The binder covered a largely helical surface of a DUF7344 domain-containing protein from Natronolimnobius, where exposed hydrophobic side chains lay among charged ones. Every structure and outcome described here was computed, with binding judged from predicted interfaces and never measured.

The target sequence was: MHPETIDRTYKLLSNACRRQLLYLLLESEQWTVDTLARRLTAWEQETPAPAVTESETKQVKATLVHTHLPRLADHGAIEYDADREAVAPGSRFDEVCSFVDRARAVELGGSTSTQASSGELTS

The starting minibinder, 65 residues long, was: PSKYSKEELKEIADMPFSFGGEIGAELASIAIRIIDDEDDDMTDDDILNLIYLHYSIILYEILNQ

Predicted complex (target, then binder):
Amino acid sequence: MHPETIDRTYKLLSNACRRQLLYLLLESEQWTVDTLARRLTAWEQETPAPAVTESETKQVKATLVHTHLPRLADHGAIEYDADREAVAPGSRFDEVCSFVDRARAVELGGSTSTQASSGELTS
Amino acid sequence: PSKYSKEELKEIADMPFSFGGEIGAELASIAIRIIDDEDDDMTDDDILNLIYLHYSIILYEILNQ
């Protein structure tokens, strides 16, 4: 493994929105662009996802489609199917997994991966 | 617009070296290479966000021994 590969991984992690997207991929391996945009908008605004309006998600979705998803897919961290508007882990997702998992542990502190995947946090 | 020169960004990236041990030195080295190798359109905010992530990793390691 070359140092350039490590550096490229950290470049992906340099943006908070891209980090949060990758954290969501640790929770689930199947996402639509619309659900990602809603979850990322909710995260950015510190608002529950049901309270996020479609108007609010449009700007985040535009940034995802034009900037973040292409960059993540070009690296191989994700697979992005524009026709299906589907996002999943890519062929090189394993290269980022350990870095992403560590970053999540330190950034979120109190949030565990199991609670977000179950969706029972509210009950 | 850019708030920091490359030299200022490198100084910020290198600060954990003295207290972060081997992890601090490694993360500082990675950040400095990224600052010098800016073929990607990384903004100052992108670089600072990365450095803050490195600080958080080092603090987590120190606190958890």

The binder's second helix lay against the target's Ile6, Asp7, Tyr10 and Lys11, the following loop reached Lys11 and Arg71, and the third helix ran from Tyr10 and Ser14 to the stretch between Arg102 and Glu107. In each round, a script made substitutions in the best binder so far, the incumbent. Below, substituted residues are always the binder's, and the partners they touched are the target's.

Round 1 tested Ile30Phe+Tyr60Asp. Ile30, in the second helix, had packed against Ile6 and Tyr10, and Tyr60, in the third, against Val106. The pair was predicted to weaken binding, and the variant could not be placed reliably. A bulky ring may have crowded the first site, or a carboxylate may have been a poor cover for valine.

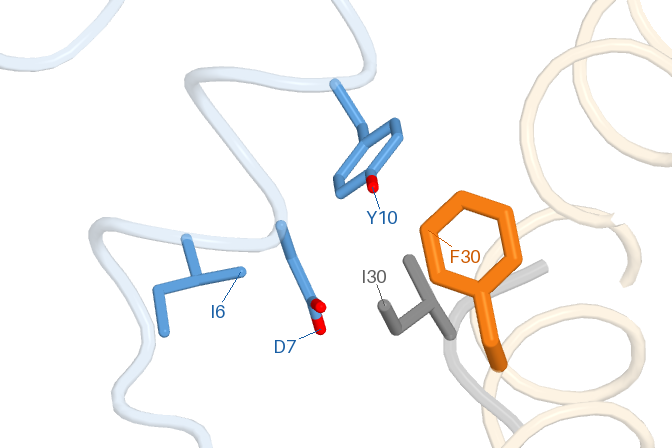
Ile30Phe beside the target's Ile6, Asp7 and Tyr10, with the old side chain gray, the new one orange and target residues blue. Here and below, any dashes link polar atoms that lie close in one sampled model; the text follows the consensus of the predictions, so the two can differ.

Round 2 brought Tyr52Lys+Glu61Ala to the third helix. Tyr52 had no consistent partner, whereas Glu61 formed a salt bridge with Arg102. The substitutions rendered the binder far less potent in prediction, leaving its position uncertain. Alanine cannot pair with arginine, although losing Tyr52 might also have disturbed the binder's fold.

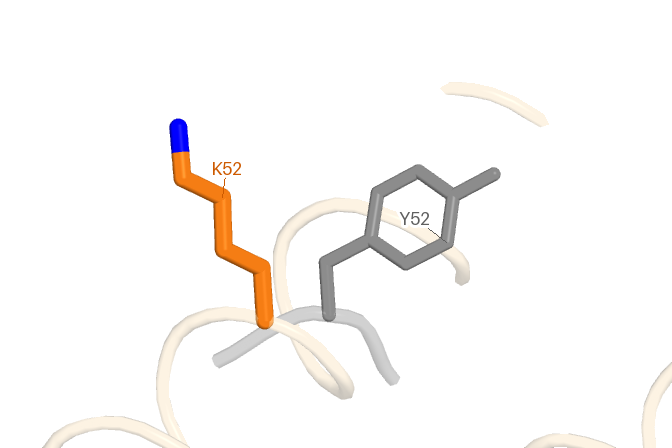
Tyr52Lys, with no target residue near enough to be drawn.

Round 3 combined Ile34Val+Leu53Ile. Ile34 had rested on Tyr10 and Lys11, and Leu53 on Ala103 and Glu107. The modelled grip on the target loosened, and no dependable arrangement emerged. Both substitutions conserved hydrophobicity, which suggested that side-chain length or branching mattered at one site or both.

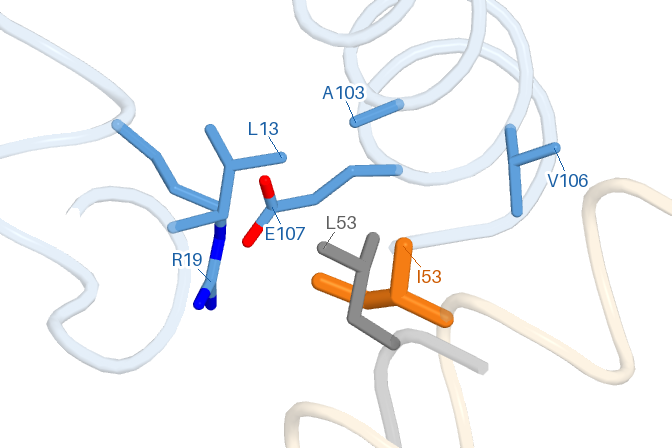
Leu53Ile among the target's Leu13, Arg19, Ala103, Val106 and Glu107.

Round 4 introduced Ile23Val+His54Leu. Ile23 had made no lasting contact, while His54, in the third helix, lay against Tyr10. Given these substitutions, expected binding improved, and the variant became the incumbent. Leu54 still packed on Tyr10 and Val23 grazed Arg102, although the binder's Leu27 lost contact with Tyr10. Leucine may have suited the aromatic ring better than the more polar histidine, but its share of the gain was not isolated.

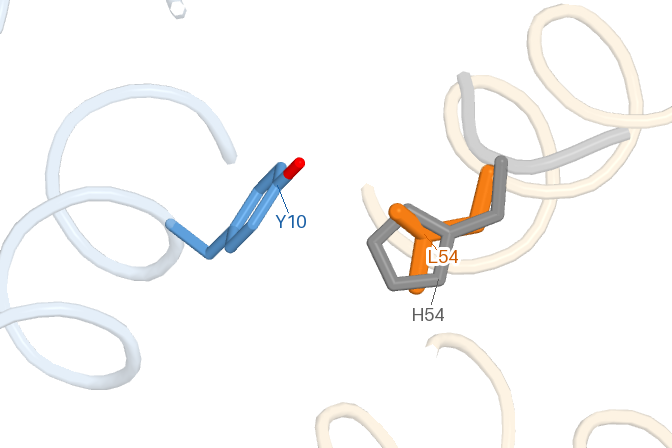
His54Leu beside the target's Tyr10.

Round 5 applied Asp46His+Asn49Leu to the third helix. Both original residues had brushed Ser14, with Asp46 also near Asn15 and Asn49 near Arg19. Under this pair, predicted binding was far worse, and the complex was poorly defined. Leucine, whose side chain cannot form hydrogen bonds, may have been ill suited to this polar patch.

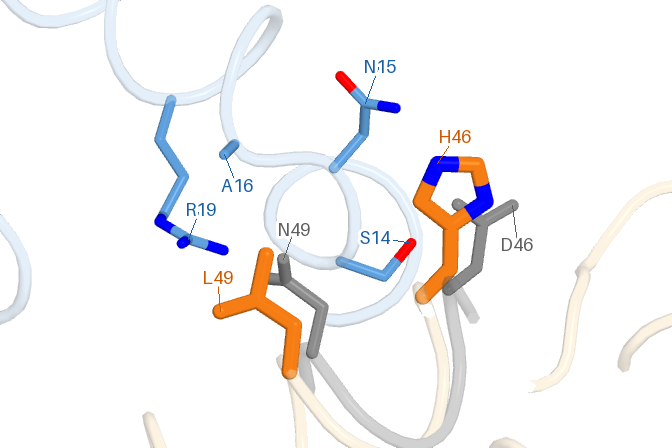
Asp46His+Asn49Leu laid onto the earlier design's pose, near the target's Ser14, Asn15, Ala16 and Arg19.

Round 6 tested Ile30Phe+Ile34Lys. In the incumbent, Ile30 touched Ile6 and Tyr10, and Ile34 touched Asp7 and Lys11. The variant behaved computationally as a severely compromised binder, with no trustworthy placement. Phenylalanine again came under suspicion, but the new lysine could also have been repelled by Lys11.

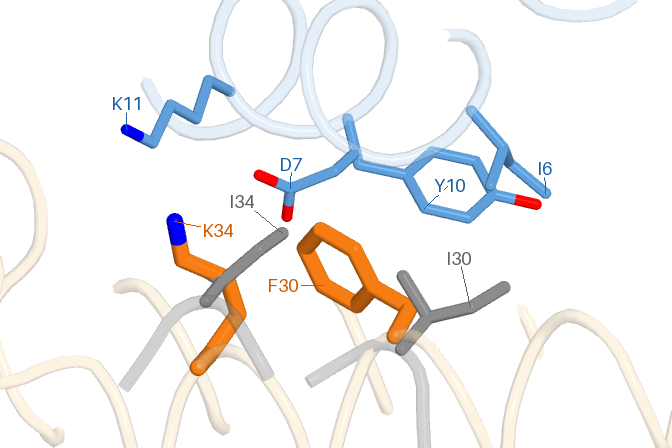
Ile30Phe+Ile34Lys facing the target's Ile6, Asp7, Tyr10 and Lys11.

Round 7 paired Arg33Lys+Ile57Met. Arg33, in the second helix, had formed a salt bridge with Asp7, and Ile57, in the third, had packed against Arg102. Together they were predicted to weaken binding greatly, and the docking became uncertain. Lysine retains the charge but lacks arginine's reach and forked hydrogen bonding, while methionine is more flexible than isoleucine; either difference could have mattered.

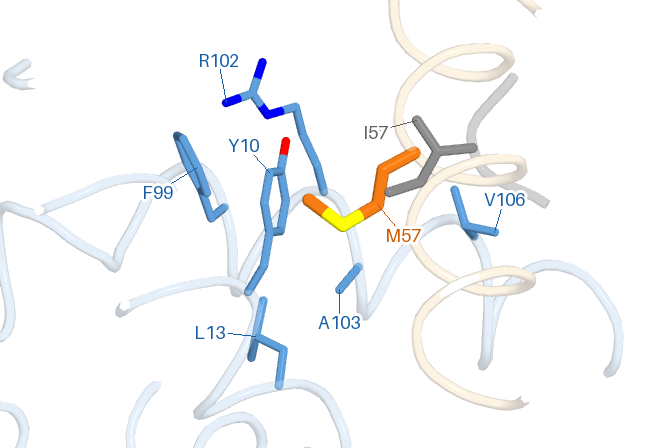
Ile57Met near the target's Tyr10, Leu13, Phe99, Arg102, Ala103 and Val106.

Round 8 examined Arg33Lys+Leu54Val, altering the partners of Asp7 and Tyr10 respectively. This rendered the modelled binder much less potent, without a credible complex. The recurrence cast further suspicion on lysine, though valine might also have been too short to cover Tyr10.

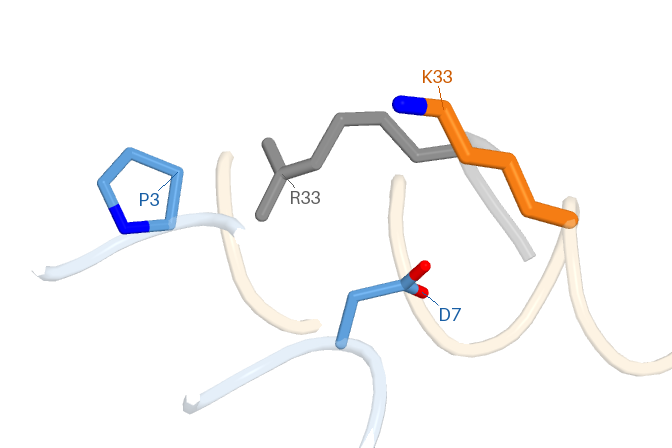
Arg33Lys near the target's Pro3 and Asp7.

Round 9 made Arg33Ala+Leu53Phe, replacing the arginine paired with Asp7 and the leucine resting on Ala103. The predicted grip loosened sharply, and the binder's location was unresolved. Alanine could not maintain the salt bridge, and phenylalanine may have overfilled the leucine's site.

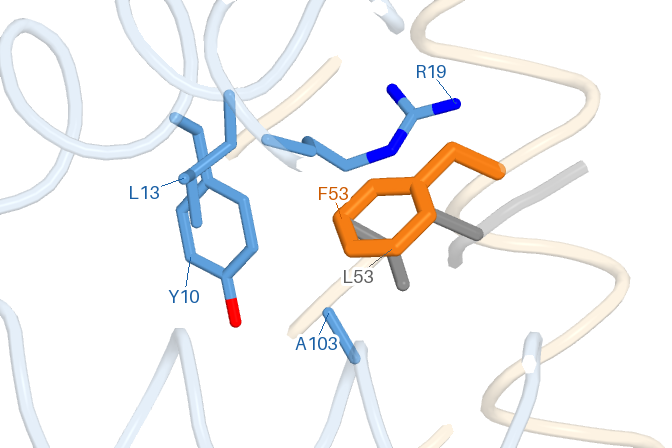
Leu53Phe among the target's Tyr10, Leu13, Arg19 and Ala103.

Round 10 introduced Asp14Asn+Ser56Lys. Asp14, in the first helix, had no regular partner, and Ser56, in the third, only skimmed Val106. With this pair, expected binding improved, and both substitutions were carried forward. Lys56 packed on Val106 and formed a salt bridge with Glu107, despite lying near the like-charged Arg19, while Asn14 remained out of contact. Lysine was the likelier contributor, since its hydrocarbon stem and charged tip suited the adjacent valine and glutamate.

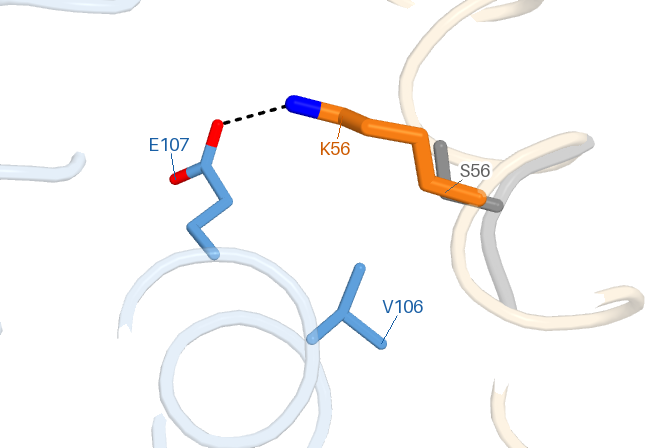
Ser56Lys beside the target's Val106 and Glu107.

Round 11 tested Leu53Ile+Ile57Gln. Leu53 now touched Arg19, Ala103 and Glu107, and Ile57 still lay on Arg102. Under these substitutions, computed binding was worse. Both positions kept their partners, and Gln57 added a hydrogen bond to Tyr10, but the salt bridges from the binder's Lys56 to Glu107 and Glu61 to Arg102 disappeared. The new bond apparently did not compensate for these losses along the helix.

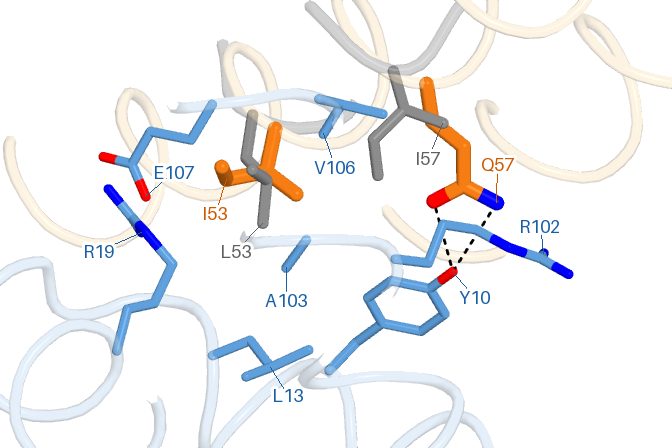
Leu53Ile+Ile57Gln near the target's Tyr10, Arg19, Arg102, Ala103 and Glu107.

Round 12 applied Asp40Trp+Lys56Trp. Asp40, in the loop, lightly touched Lys11, while Lys56 engaged Val106 and Glu107. The variant was modelled as a badly compromised binder. Trp40 spread over Lys11, Leu12, Arg71 and His75, and the binder's Asp37 displaced its Met42 as a partner of Lys11. Trp56 kept Val106 but lost the salt bridge. The added packing seemingly could not offset the loss of complementary charges.

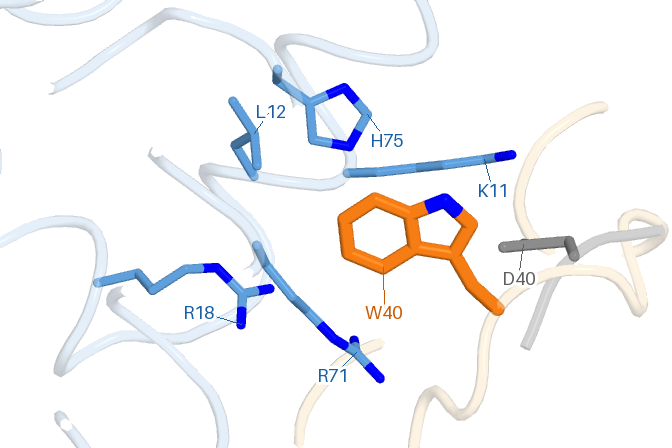
Asp40Trp among the target's Lys11, Leu12, Arg18, Arg71 and His75.

Round 13 combined Met42Ser+Asn49Leu. Met42, in the loop, had packed against Lys11, and Asn49 had just reached Ser14. The pair was predicted to weaken binding severely, and no reliable complex was obtained. Serine was probably too small to cover the lysine's stem, although Asn49Leu had also featured in the large decline of round 5.

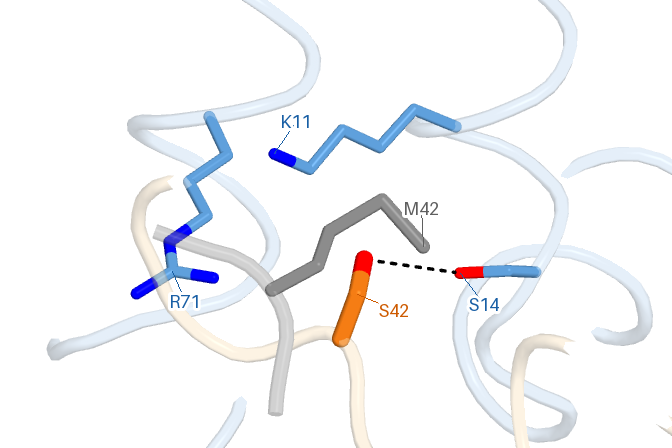
Met42Ser near the target's Lys11, Ser14 and Arg71.

Round 14 examined Ile34Pro+Tyr60Asn. Ile34 lay against Asp7 and Lys11, and Tyr60 against Ala105 and Val106. The substitutions rendered the binder far less potent in prediction, with its orientation in doubt. Proline may have distorted the second helix, and asparagine, like aspartate earlier, offered little surface to a hydrophobic patch.

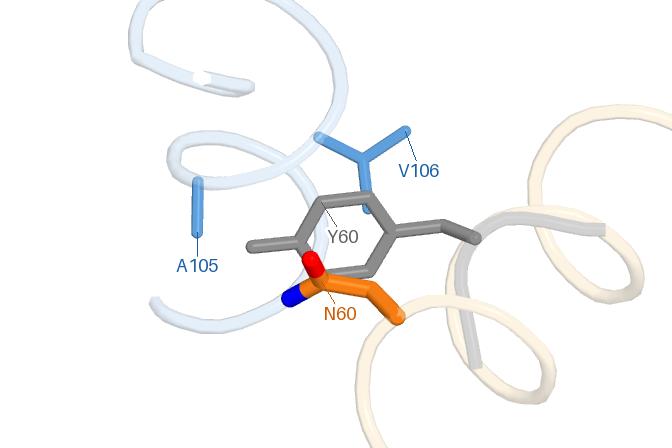
Tyr60Asn beside the target's Ala105 and Val106.

Round 15 introduced Pro16Leu+Asp46Tyr. Pro16, in the first helix, had no stable contact, and Asp46 made only glancing contact with Ser14. The modelled grip tightened greatly, and the variant became the incumbent. Tyr46 packed against Ser14 and Asn15, and the binder's Met42 also reached Ser14. The large ring plausibly filled out this edge of the interface, whereas histidine in round 5 was smaller and accompanied by Asn49Leu. Leu16 stayed out of contact but could have helped by stabilizing its helix.

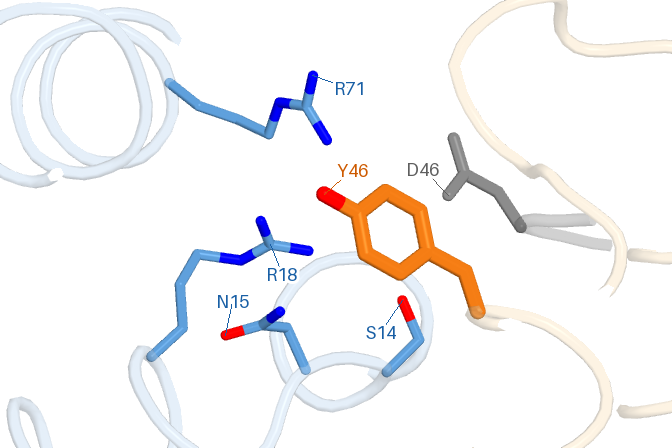
Asp46Tyr near the target's Ser14, Asn15, Arg18 and Arg71.

Round 16 tested Arg33His+Asp41Gln. Arg33 had packed and formed a salt bridge with Asp7, and Asp41, in the loop, had done likewise with Arg71. Given these substitutions, expected binding was greatly diminished, and the placement became unreliable. Both replacements are largely uncharged, so the loss of ion pairing was a likely cause.

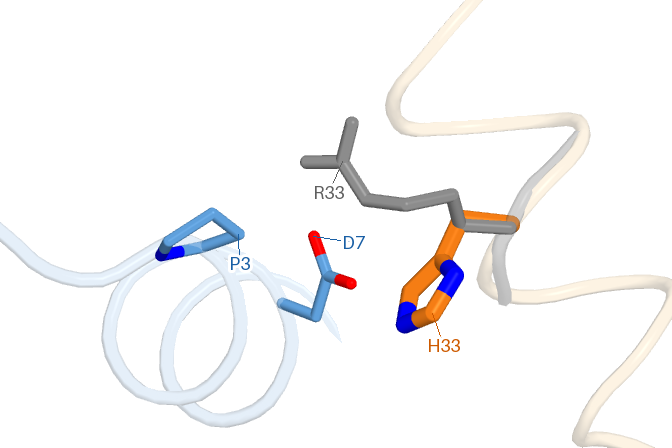
Arg33His laid onto the earlier design's pose, near the target's Pro3 and Asp7.

The best design was therefore that of round 15, carrying Asp14Asn+Pro16Leu+Ile23Val+Asp46Tyr+His54Leu+Ser56Lys. Its interface was modelled with confidence, and its predicted binding far surpassed that of the starting design.

Its sequence was: PSKYSKEELKEIANMLFSFGGEVGAELASIAIRIIDDEDDDMTDDYILNLIYLLYKIILYEILNQ

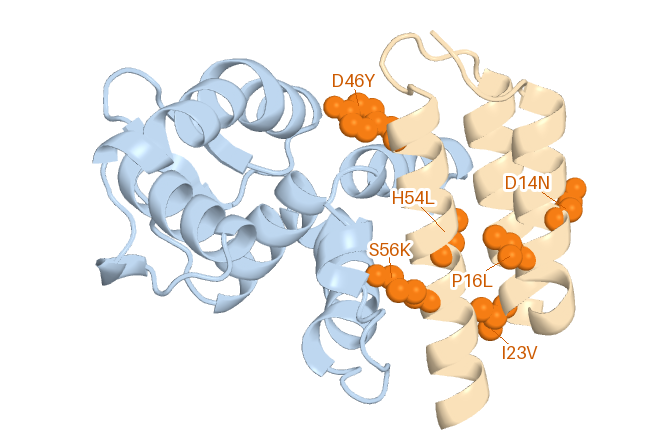
The whole final complex, with the target pale blue, the binder pale orange and side chains that differ from the start as orange spheres.

Since substitutions always came in pairs, preferences at single positions remained inferences. The predictions favored an aliphatic center, with the binder's Ile30, Leu50 and Leu54 around the target's Tyr10, Ile34 and Met42 on Lys11, Leu53 on Ala103, and Ile57 on Arg102 and Val106. They favored tyrosines at the edges, Tyr46 over the target's Ser14 and Asn15 and Tyr60 over Ala105 and Val106, and a polar Asn49 hydrogen-bonded to the target's Arg19. Complementary charges surrounded this center: the binder's Arg33 met Asp7, Asp37 and Asp39 met Lys11, Asp41 met Arg71, Lys56 met Glu107, and Glu61 met Arg102.

The predictions argued against phenylalanine at binder positions 30 and 53, leucine at 49, small polar residues at 42 and 60, and every replacement tried for Arg33, Ile34, Leu53 and Ile57, even conservative ones. Above all, they favored keeping the salt bridges and closely fitting aliphatic side chains, while extending residues that had only grazed the target with chemistry matched to their neighbors.